# Reshaping a minibinder's interface with a MarR family regulator

Target, a MarR family transcriptional regulator: MATKNDGNTGRLQAELKKRRPFESPHQEAVLNVLRTNDQFQNKFGRLFRHFGLTPSQYNVLRILRGVGKPMPCLDIASRMIQVVPAITGLIDRLEAQELVARDRCTEDRRVIFVTLTDKARKLLDQMDEPVMGLHRGLVGHLTQAELKELSRLLEKARERVESVEIPGDSPQTP

Starting minibinder: NEKLEIVQELYAQFIRNYGKLDKKEAKKFYKKASKYIEEFGLTEKEKEYLDLGQMLAYLEKIIN

Modelled complex:
């Protein structure tokens, strides 16, 4: 593979039909993550749609099965891969499908607990192999060492996200 | 719209810190949420849709 000089060594530039190199290895890395996420999400979205679910709906059901007991809605929200705008609306839709049940706390009716139904357990049982198969299909060409390194690097990349300031986000002027 | 985006960002920040808040931090979140509810005139449906009731209940346990 021919090298591109100045730090642009991958295929992304050609995939995007860019005439100029990326401005930095930081830019190239961030854009690769965004492109990869978009392509993976498209595949998972299509798979989940065959089972009548969105990716966020599937994530909730997996969390509930994994914990194995009633959970407060906010606890479910805190464990999601992707933060959702509001967990209540998601729970409403799942309840309408009879995939979860909810109880309001008697001591404070603002608090909602959620449990997984038998219908949802059966649905998850049906989905387990197709979902594992999709993971293998998407990244099965990577070695175990490459998968471990990819995971490590992605975790490292997220370490500073919370502390990054957005230009123009002014807290307060004196 | 912009008002809802502001509240949703506060909620996202809260969720990322769920289970990690001390009393001082919880008071900050509570104050901002209460301010936005009043300032934006959020309806009961909007508060429920945005999880604000549950958020406030959780924060109140930490503060009190």
């Amino acid at each position: 593979m021919a090298t591109k000089n100045d730090g642009n060594t991958g295929r992304l530039q050609a995939e995007l039909k860019k005439r100029r190199p990326f401005e930095s290895p930081h830019q190239e890395a961030v854009l690769n993550v965004l492109r990869t996420n978009d392509q993976f999400q498209n595949k998972f979205g299509r798979l989940f749609r065959h089972f009548g679910l969105t990716p966020s709906q599937y994530n909730v059901l997996r969390i509930l099965r994994g914990v194995g007991k009633p959970m407060p809605c906010l606890d479910i929200a805190s464990r999601m891969i992707q933060v959702v705008p509001a967990i209540t609306g998601l729970i409403d839709r799942l309840e309408a499908q009879e995939l979860v049940a909810r109880d309001r706390c008697t001591e404070d009716r603002r608090v909602i607990f959620v449990t997984l139904t038998d219908k949802a357990r059966k649905l998850l049982d049906q989905m387990d192999e197709p979902v594992m198969g999709l993971h293998r299909g998407l990244v099965g060409h990577l070695t175990q060492a490459e998968l471990k390194e990819l995971s490590r690097l992605l975790e490292k990349a997220r370490e500073r996200v919370e502390s990054v300031e957005i230009p123009g986000d002014s807290p307060q002027t004196p | 719209n912009e008002k809802l985006e502001i509240v949703q960002e506060l909620y996202a920040q809260f969720i990322r810190n769920y289970g990690k808040l001390d009393k001082k931090e919880a008071k900050k979140f509570y104050k901002k949420a209460s301010k936005y509810i009043e300032e934006f005139g959020l309806t009961e449906k909007e508060k429920e849709y945005l999880d604000l009731g549950q958020m406030l209940a959780y924060l109140e346990k930490i503060i009190n």

The site spans the target's helical residues Cys73 to Ser78, the stretch from Val83 to Asp92, a strand and loop region from Arg104 to Ile112, and Glu162. The binder meets it mainly with helices 1 and 3. Residues numbered up to 64 are the binder's, and higher numbers are the target's.

All structures and outcomes here are computer predictions, not measurements. Each round alters the working design, the best so far, which begins as the starting minibinder.

## The Leu74 patch and the face of helix 3

Round 1 is Phe14Val + Tyr18Asn. Both original rings rest on the target's Leu74, and Tyr18 also touches Asp75 and Ser78. The pair comes out behind in the prediction. Val14 finds no steady partner, and Asn18 keeps only Ser78, now with a hydrogen bond. The smaller side chains probably leave Leu74 less well covered.

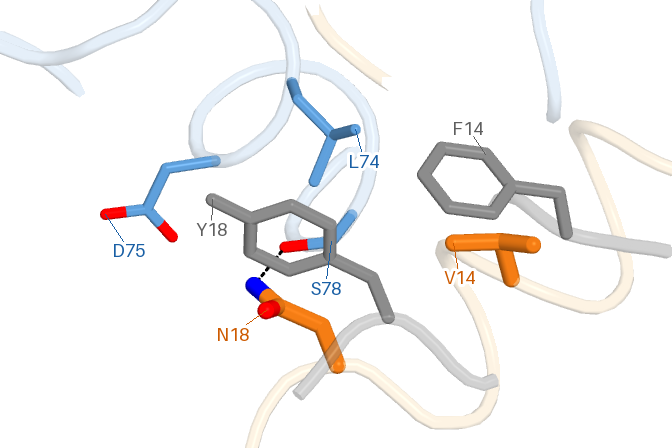
Phe14Val + Tyr18Asn near Leu74, Asp75 and Ser78, with old side chains in gray, new ones in orange and target residues in blue. In every panel, a dashed line is a polar contact in that particular model; the text follows the consensus of the predictions, so the two can differ.

Round 2 tries Gln54Asn + Tyr58Met. Gln54 lies against Cys73 and Leu74 and hydrogen-bonds to Thr88, while Tyr58 grazes Leu74. The prediction puts this variant behind. Both new residues touch Leu74, but Asn54 trades Cys73 and Thr88 for a hydrogen bond to the Ile112 backbone. The shorter amide may lack the reach this position needs.

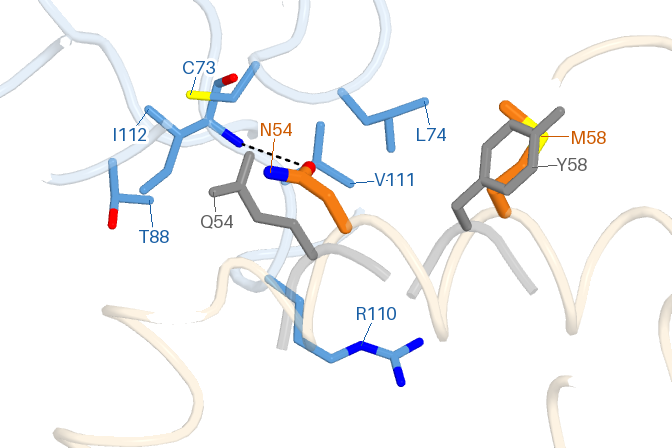
Gln54Asn + Tyr58Met with target Cys73, Leu74, Thr88 and Ile112.

In round 3, Glu48Asp + Gly53Arg changes a salt-bridge partner of Arg104 and a glycine that scarcely meets Arg110. The predicted result is level with the working design, which stays. Asp48 loses the bridge, and Arg53 leans on Arg110 despite their like charges. Elsewhere Lys47 pairs with Asp92, so gains and losses may cancel.

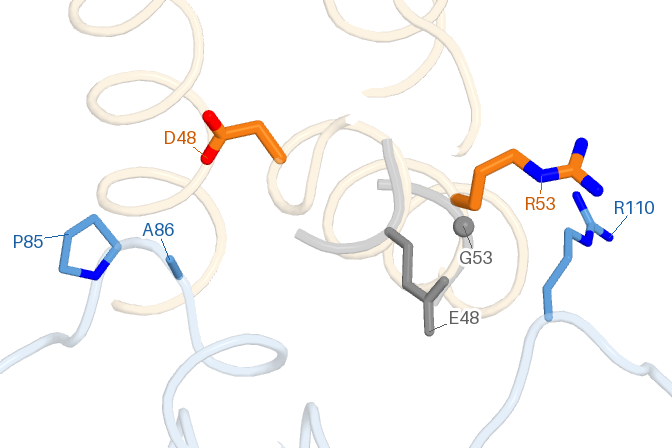
Glu48Asp + Gly53Arg near target Pro85, Ala86 and Arg110, with the old binder overlaid on the new pose.

Round 4 brings Asp51His + Ala57Val. Asp51 touches Ala86 and hydrogen-bonds to Thr88 and to the backbone of Ile87 and Thr88; Ala57 sits against Arg110. This design falls far behind in the prediction, and no reliable binding arrangement emerges. A carboxylate is well suited to accepting backbone hydrogen bonds, which histidine may not reproduce, though valine's bulk could also matter.

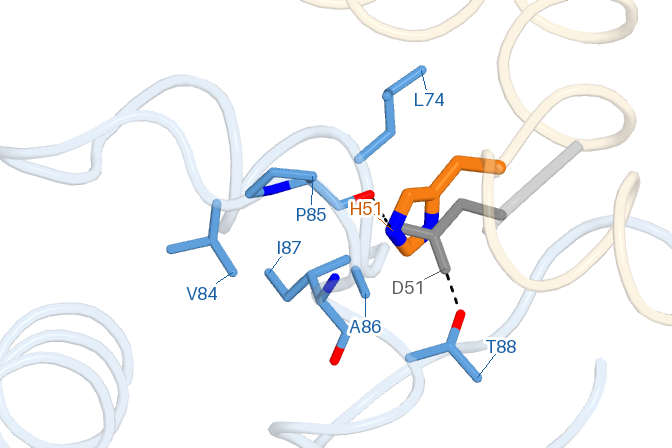
Asp51His beside target Ala86, Ile87 and Thr88.

## Ile15 and the polar positions of helix 3

Ile15Met + Gly53Phe, in round 5, alters the residue lying on Ala77 and Ser78, along with the glycine near Arg110. It comes out behind in the prediction. Met15 keeps both partners and Phe53 only brushes Arg110, while the Gln8–Pro85 contact and the Glu48–Arg104 bridge disappear. The local contacts offer no clear explanation.

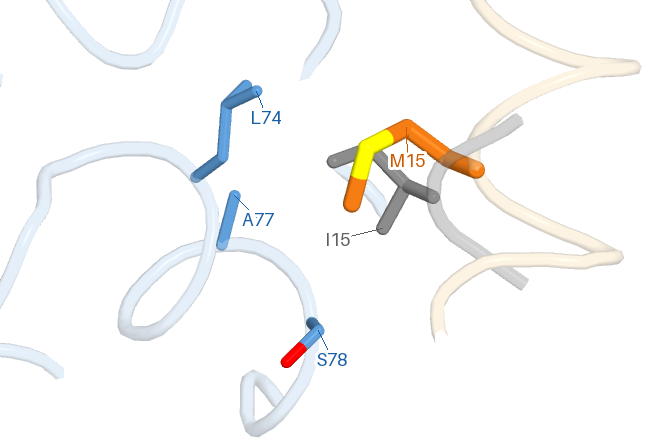
Ile15Met with target Leu74, Ala77 and Ser78.

Round 6 is Glu48Arg + Leu50Glu, replacing the partner of Arg104 and a leucine that grazes Ala86. The prediction is essentially a tie, so neither swap is kept. Arg48 has no lasting contact, but Glu50 takes over the bridge to Arg104 and touches Thr88 and Ile112. Moving the acid along the helix may compensate for removing it at 48.

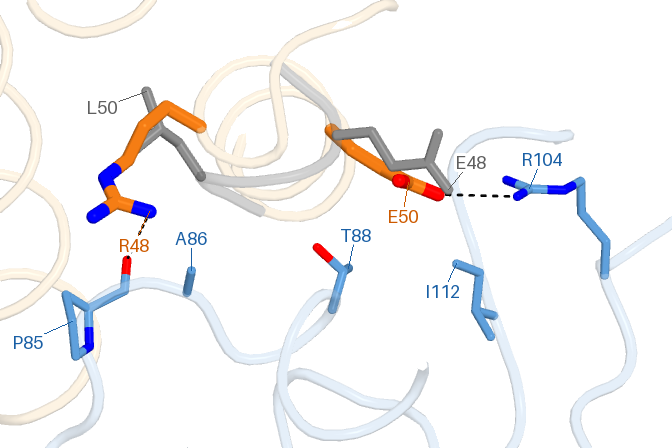
Glu48Arg + Leu50Glu near target Thr88, Arg104 and Ile112, with the old binder overlaid on the new pose.

Round 7 combines Glu48Asp + Gln54Lys, at the Arg104 bridge and the glutamine spanning Cys73, Leu74 and Thr88. In the prediction, the variant trails. Asp48 has no steady partner, while Lys54 keeps the glutamine's contacts. Since Asp48 was tolerated in round 3, a partly buried charge at 54 is a plausible cause, though unproven.

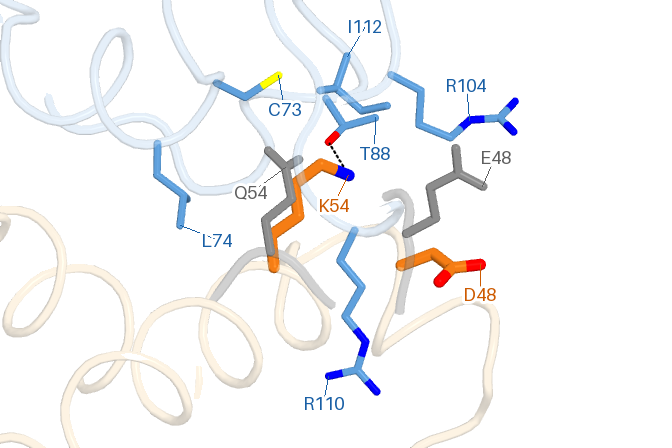
Glu48Asp + Gln54Lys with target Cys73, Leu74, Thr88 and Arg104.

Round 8 applies Phe14Gln + Ile15Gln to the residues covering Leu74, Ala77 and Ser78. The pair lands far behind in the prediction. Gln14 hardly reaches Leu74, and Gln15 retains only Ala77. Polar amides are probably poor replacements for hydrocarbon on this largely nonpolar patch.

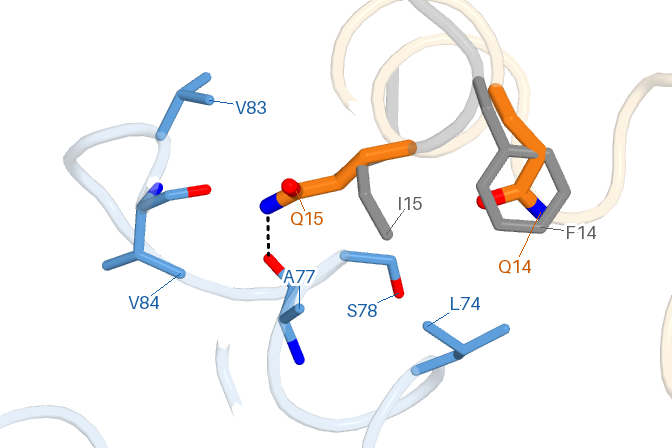
Phe14Gln + Ile15Gln facing target Leu74, Ala77 and Ser78.

## The salt bridges and the neighbouring packing

Arg16Ala + Glu60Val makes up round 9. Arg16 lies against Glu162 and forms a salt bridge with it, and Glu60 bridges to Arg110. The prediction leaves this variant far behind. Both bridges vanish, as does the one from Glu48 to Arg104. Charge pairing likely matters here, although the share of each swap is unknown.

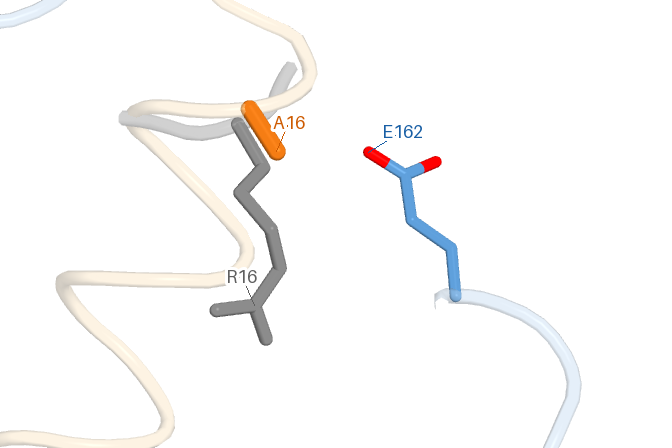
Arg16Ala opposite target Glu162.

Round 10 tests Leu50Ile + Glu60Asp, at the faint Ala86 contact and the Arg110 bridge. These swaps come out behind in the prediction. Ile50 merely skims Pro85, and Asp60 loses steady contact with the target. Aspartate has the same charge as glutamate but is one carbon shorter, apparently too short to reach Arg110.

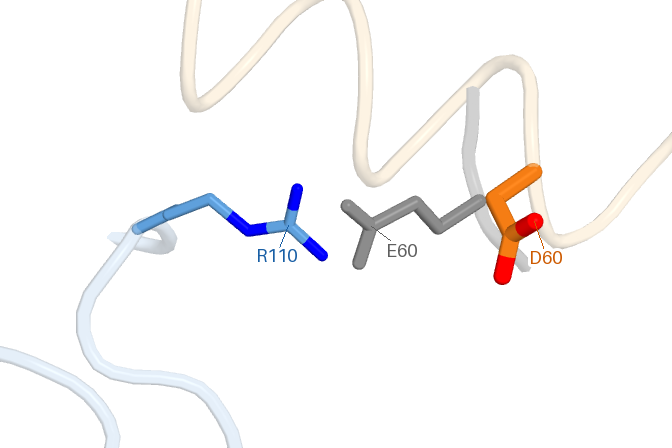
Leu50Ile's companion swap, Glu60Asp, opposite target Arg110.

In round 11, Ile15Gln + Ala57Lys changes the residues resting on Ala77 and Ser78 and on Arg110. Far behind in the prediction, the design has no dependable pose. Gln15 was also part of round 8's large drop, and lysine would put a positive charge beside Arg110, so either could be responsible.

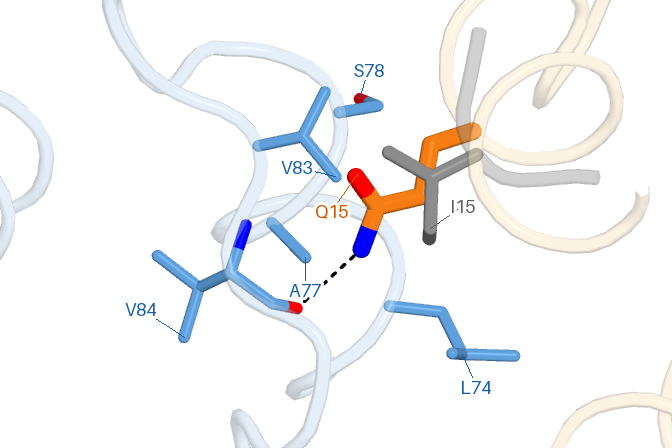
Ile15Gln near target Leu74, Ala77 and Ser78.

Round 12, Met55Tyr + Tyr58Met, replaces residues that only lightly touch Leu74. It too finishes far behind in the prediction, with no trustworthy placement on the target. Met58 still allowed a pose in round 2, so the bulky Tyr55 may be crowding the interface or the binder's own core.

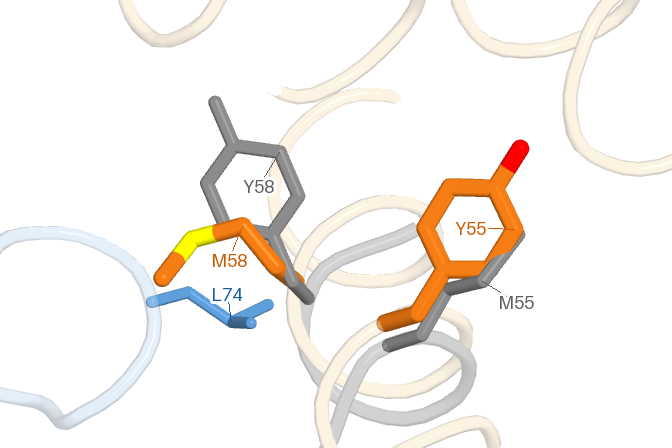
Met55Tyr + Tyr58Met around target Leu74.

## From Pro85 to Asp92, and across to Arg110

Round 13 is Tyr11Phe + Glu48His. Tyr11 sits on Leu74 and Pro85, and Glu48 pairs with Arg104. The variant comes out ahead in the prediction and becomes the working design. Phe11 keeps both contacts and adds Ala86. His48 gives up the bridge to lie against Thr88, hydrogen-bonding to it through the binder's backbone, and Tyr49 gains a hydrogen bond to Asp92. Dropping a hydroxyl may suit the nonpolar surroundings of position 11, but either swap could supply the gain.

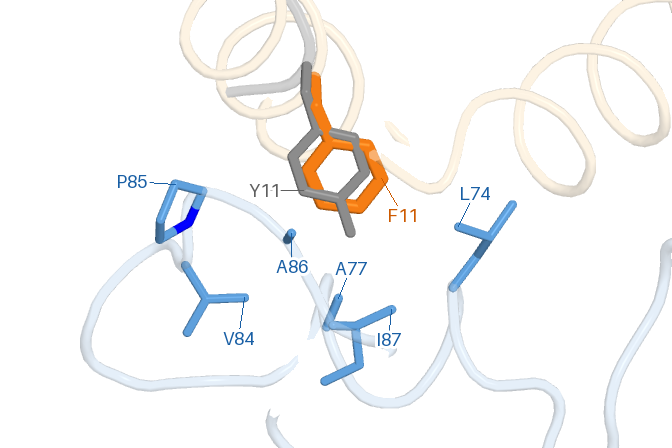
Tyr11Phe among target Leu74, Pro85, Ala86 and Ile87.

Round 14 makes Glu46Asp + Lys47Tyr, where neither original residue has a steady target contact. The prediction places it ahead, and both swaps join the working design. Asp46 stays clear of the target, while Tyr47 lies across Thr88, Gly89 and Asp92 and hydrogen-bonds to Asp92. Leu50 now meets Thr88, and Phe11 shifts from Pro85 and Ala86 to Ile87. The tyrosine is the likelier contributor, since a flat ring can settle over the surface a glycine leaves open.

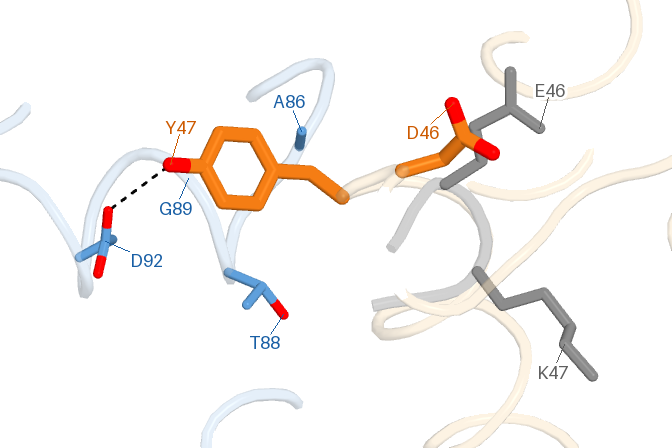
Glu46Asp + Lys47Tyr near target Thr88, Gly89 and Asp92, with the old binder overlaid on the new pose.

Leu50Ala + Gly53Tyr follows in round 15, with Leu50 on Thr88 and Gly53 hardly touching Arg110. The result is behind in the prediction. Ala50 still meets Thr88 and Tyr53 rests on Arg110, but Tyr47 slips off Thr88 and Gly89. The new ring apparently does not make up for that lost packing.

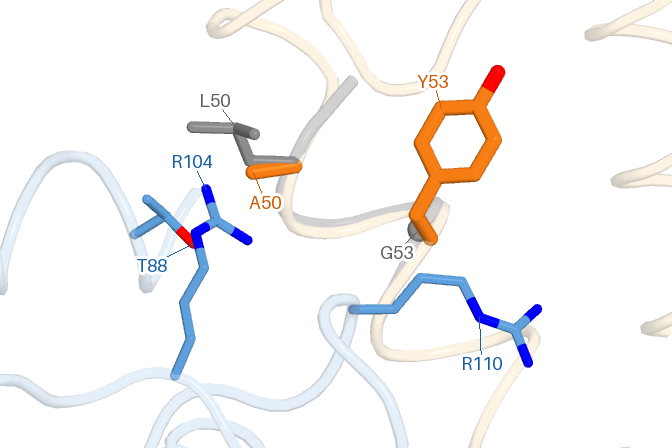
Leu50Ala + Gly53Tyr with target Thr88, Arg104 and Arg110.

Round 16 introduces Asp51Leu + Ala57Trp, at the aspartate bonded to Ile87 and Thr88 and the alanine against Arg110. This pair drops far behind in the prediction. Leu51 touches Thr88 without hydrogen bonds, Trp57 meets Asp108 and Val111 instead of Arg110, and Tyr47 loses its bond to Asp92. As in round 4, the cause could be lost backbone bonding, added bulk at 57, or both.

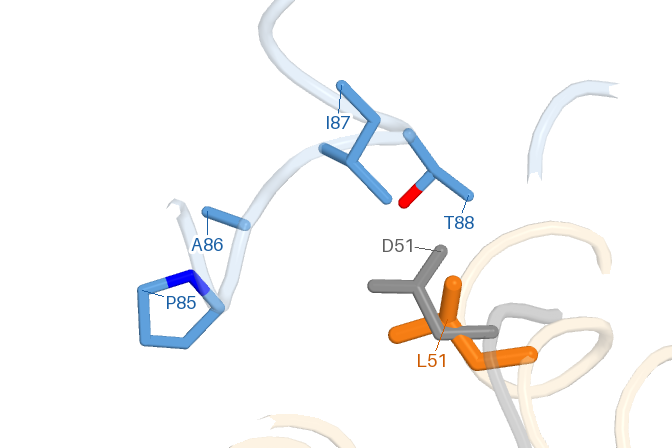
Asp51Leu beside target Ala86, Ile87 and Thr88.

Round 17 is Gln54Glu + Ala57Glu. Gln54 now touches Cys73, Leu74 and Ile112 and bonds to Thr88, while Ala57 remains against Arg110. The prediction has the variant far behind. Glu54 loses Thr88 and Ile112, Glu57 finds no steady partner, and Glu60's bridge to Arg110 breaks. Unlike glutamine, a charged glutamate side chain cannot donate a hydrogen bond, and burying unpaired acids is probably costly.

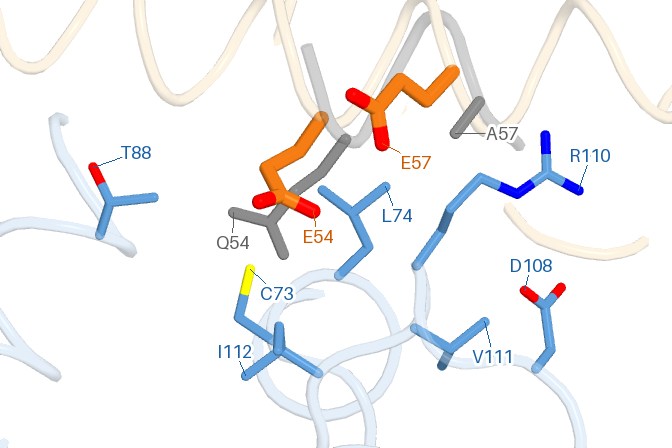
Gln54Glu + Ala57Glu with target Cys73, Leu74, Thr88, Arg110 and Ile112.

## The whole interface

The best design comes from round 14 and carries Tyr11Phe + Glu46Asp + Lys47Tyr + Glu48His. It comes out far ahead of the start in the prediction, with a confidently modelled interface.

Final minibinder: NEKLEIVQELFAQFIRNYGKLDKKEAKKFYKKASKYIEEFGLTEKDYHYLDLGQMLAYLEKIIN

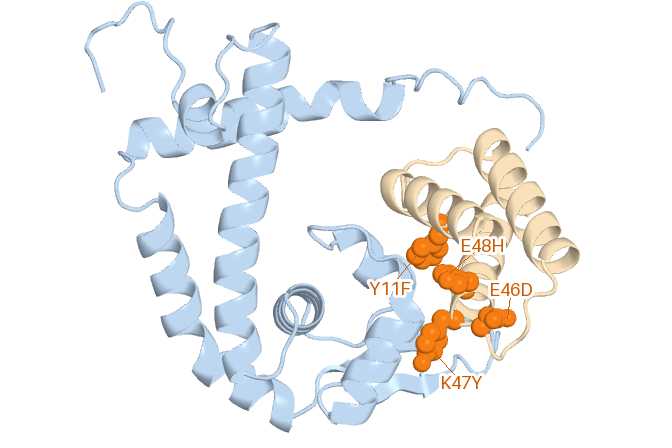
The final complex, with the target in pale blue, the binder in pale orange and the side chains that differ from the start as orange spheres.

The predictions favor nonpolar and aromatic cover for the target's Leu74 and its neighbours, supplied by the binder's Phe11, Phe14, Ile15, Tyr18 and Tyr58. They favor Asp51 against the Ile87–Thr88 backbone, a neutral Gln54 reaching Thr88, and Tyr47 over Gly89 and Asp92, with Leu50 alongside. At the rim, they favor Arg16 opposite Glu162 and a full-length glutamate at 60 opposite Arg110. The bridge from position 48 to Arg104 appears dispensable.

Because the swaps came in pairs, what to avoid is inferred. The predictions disfavor smaller or polar replacements at 14, 15 and 18, losing the aspartate at 51, and a shorter or charged residue at 54. They also disfavor rings at 53 and 55, and anything tried at 57 that is larger than alanine.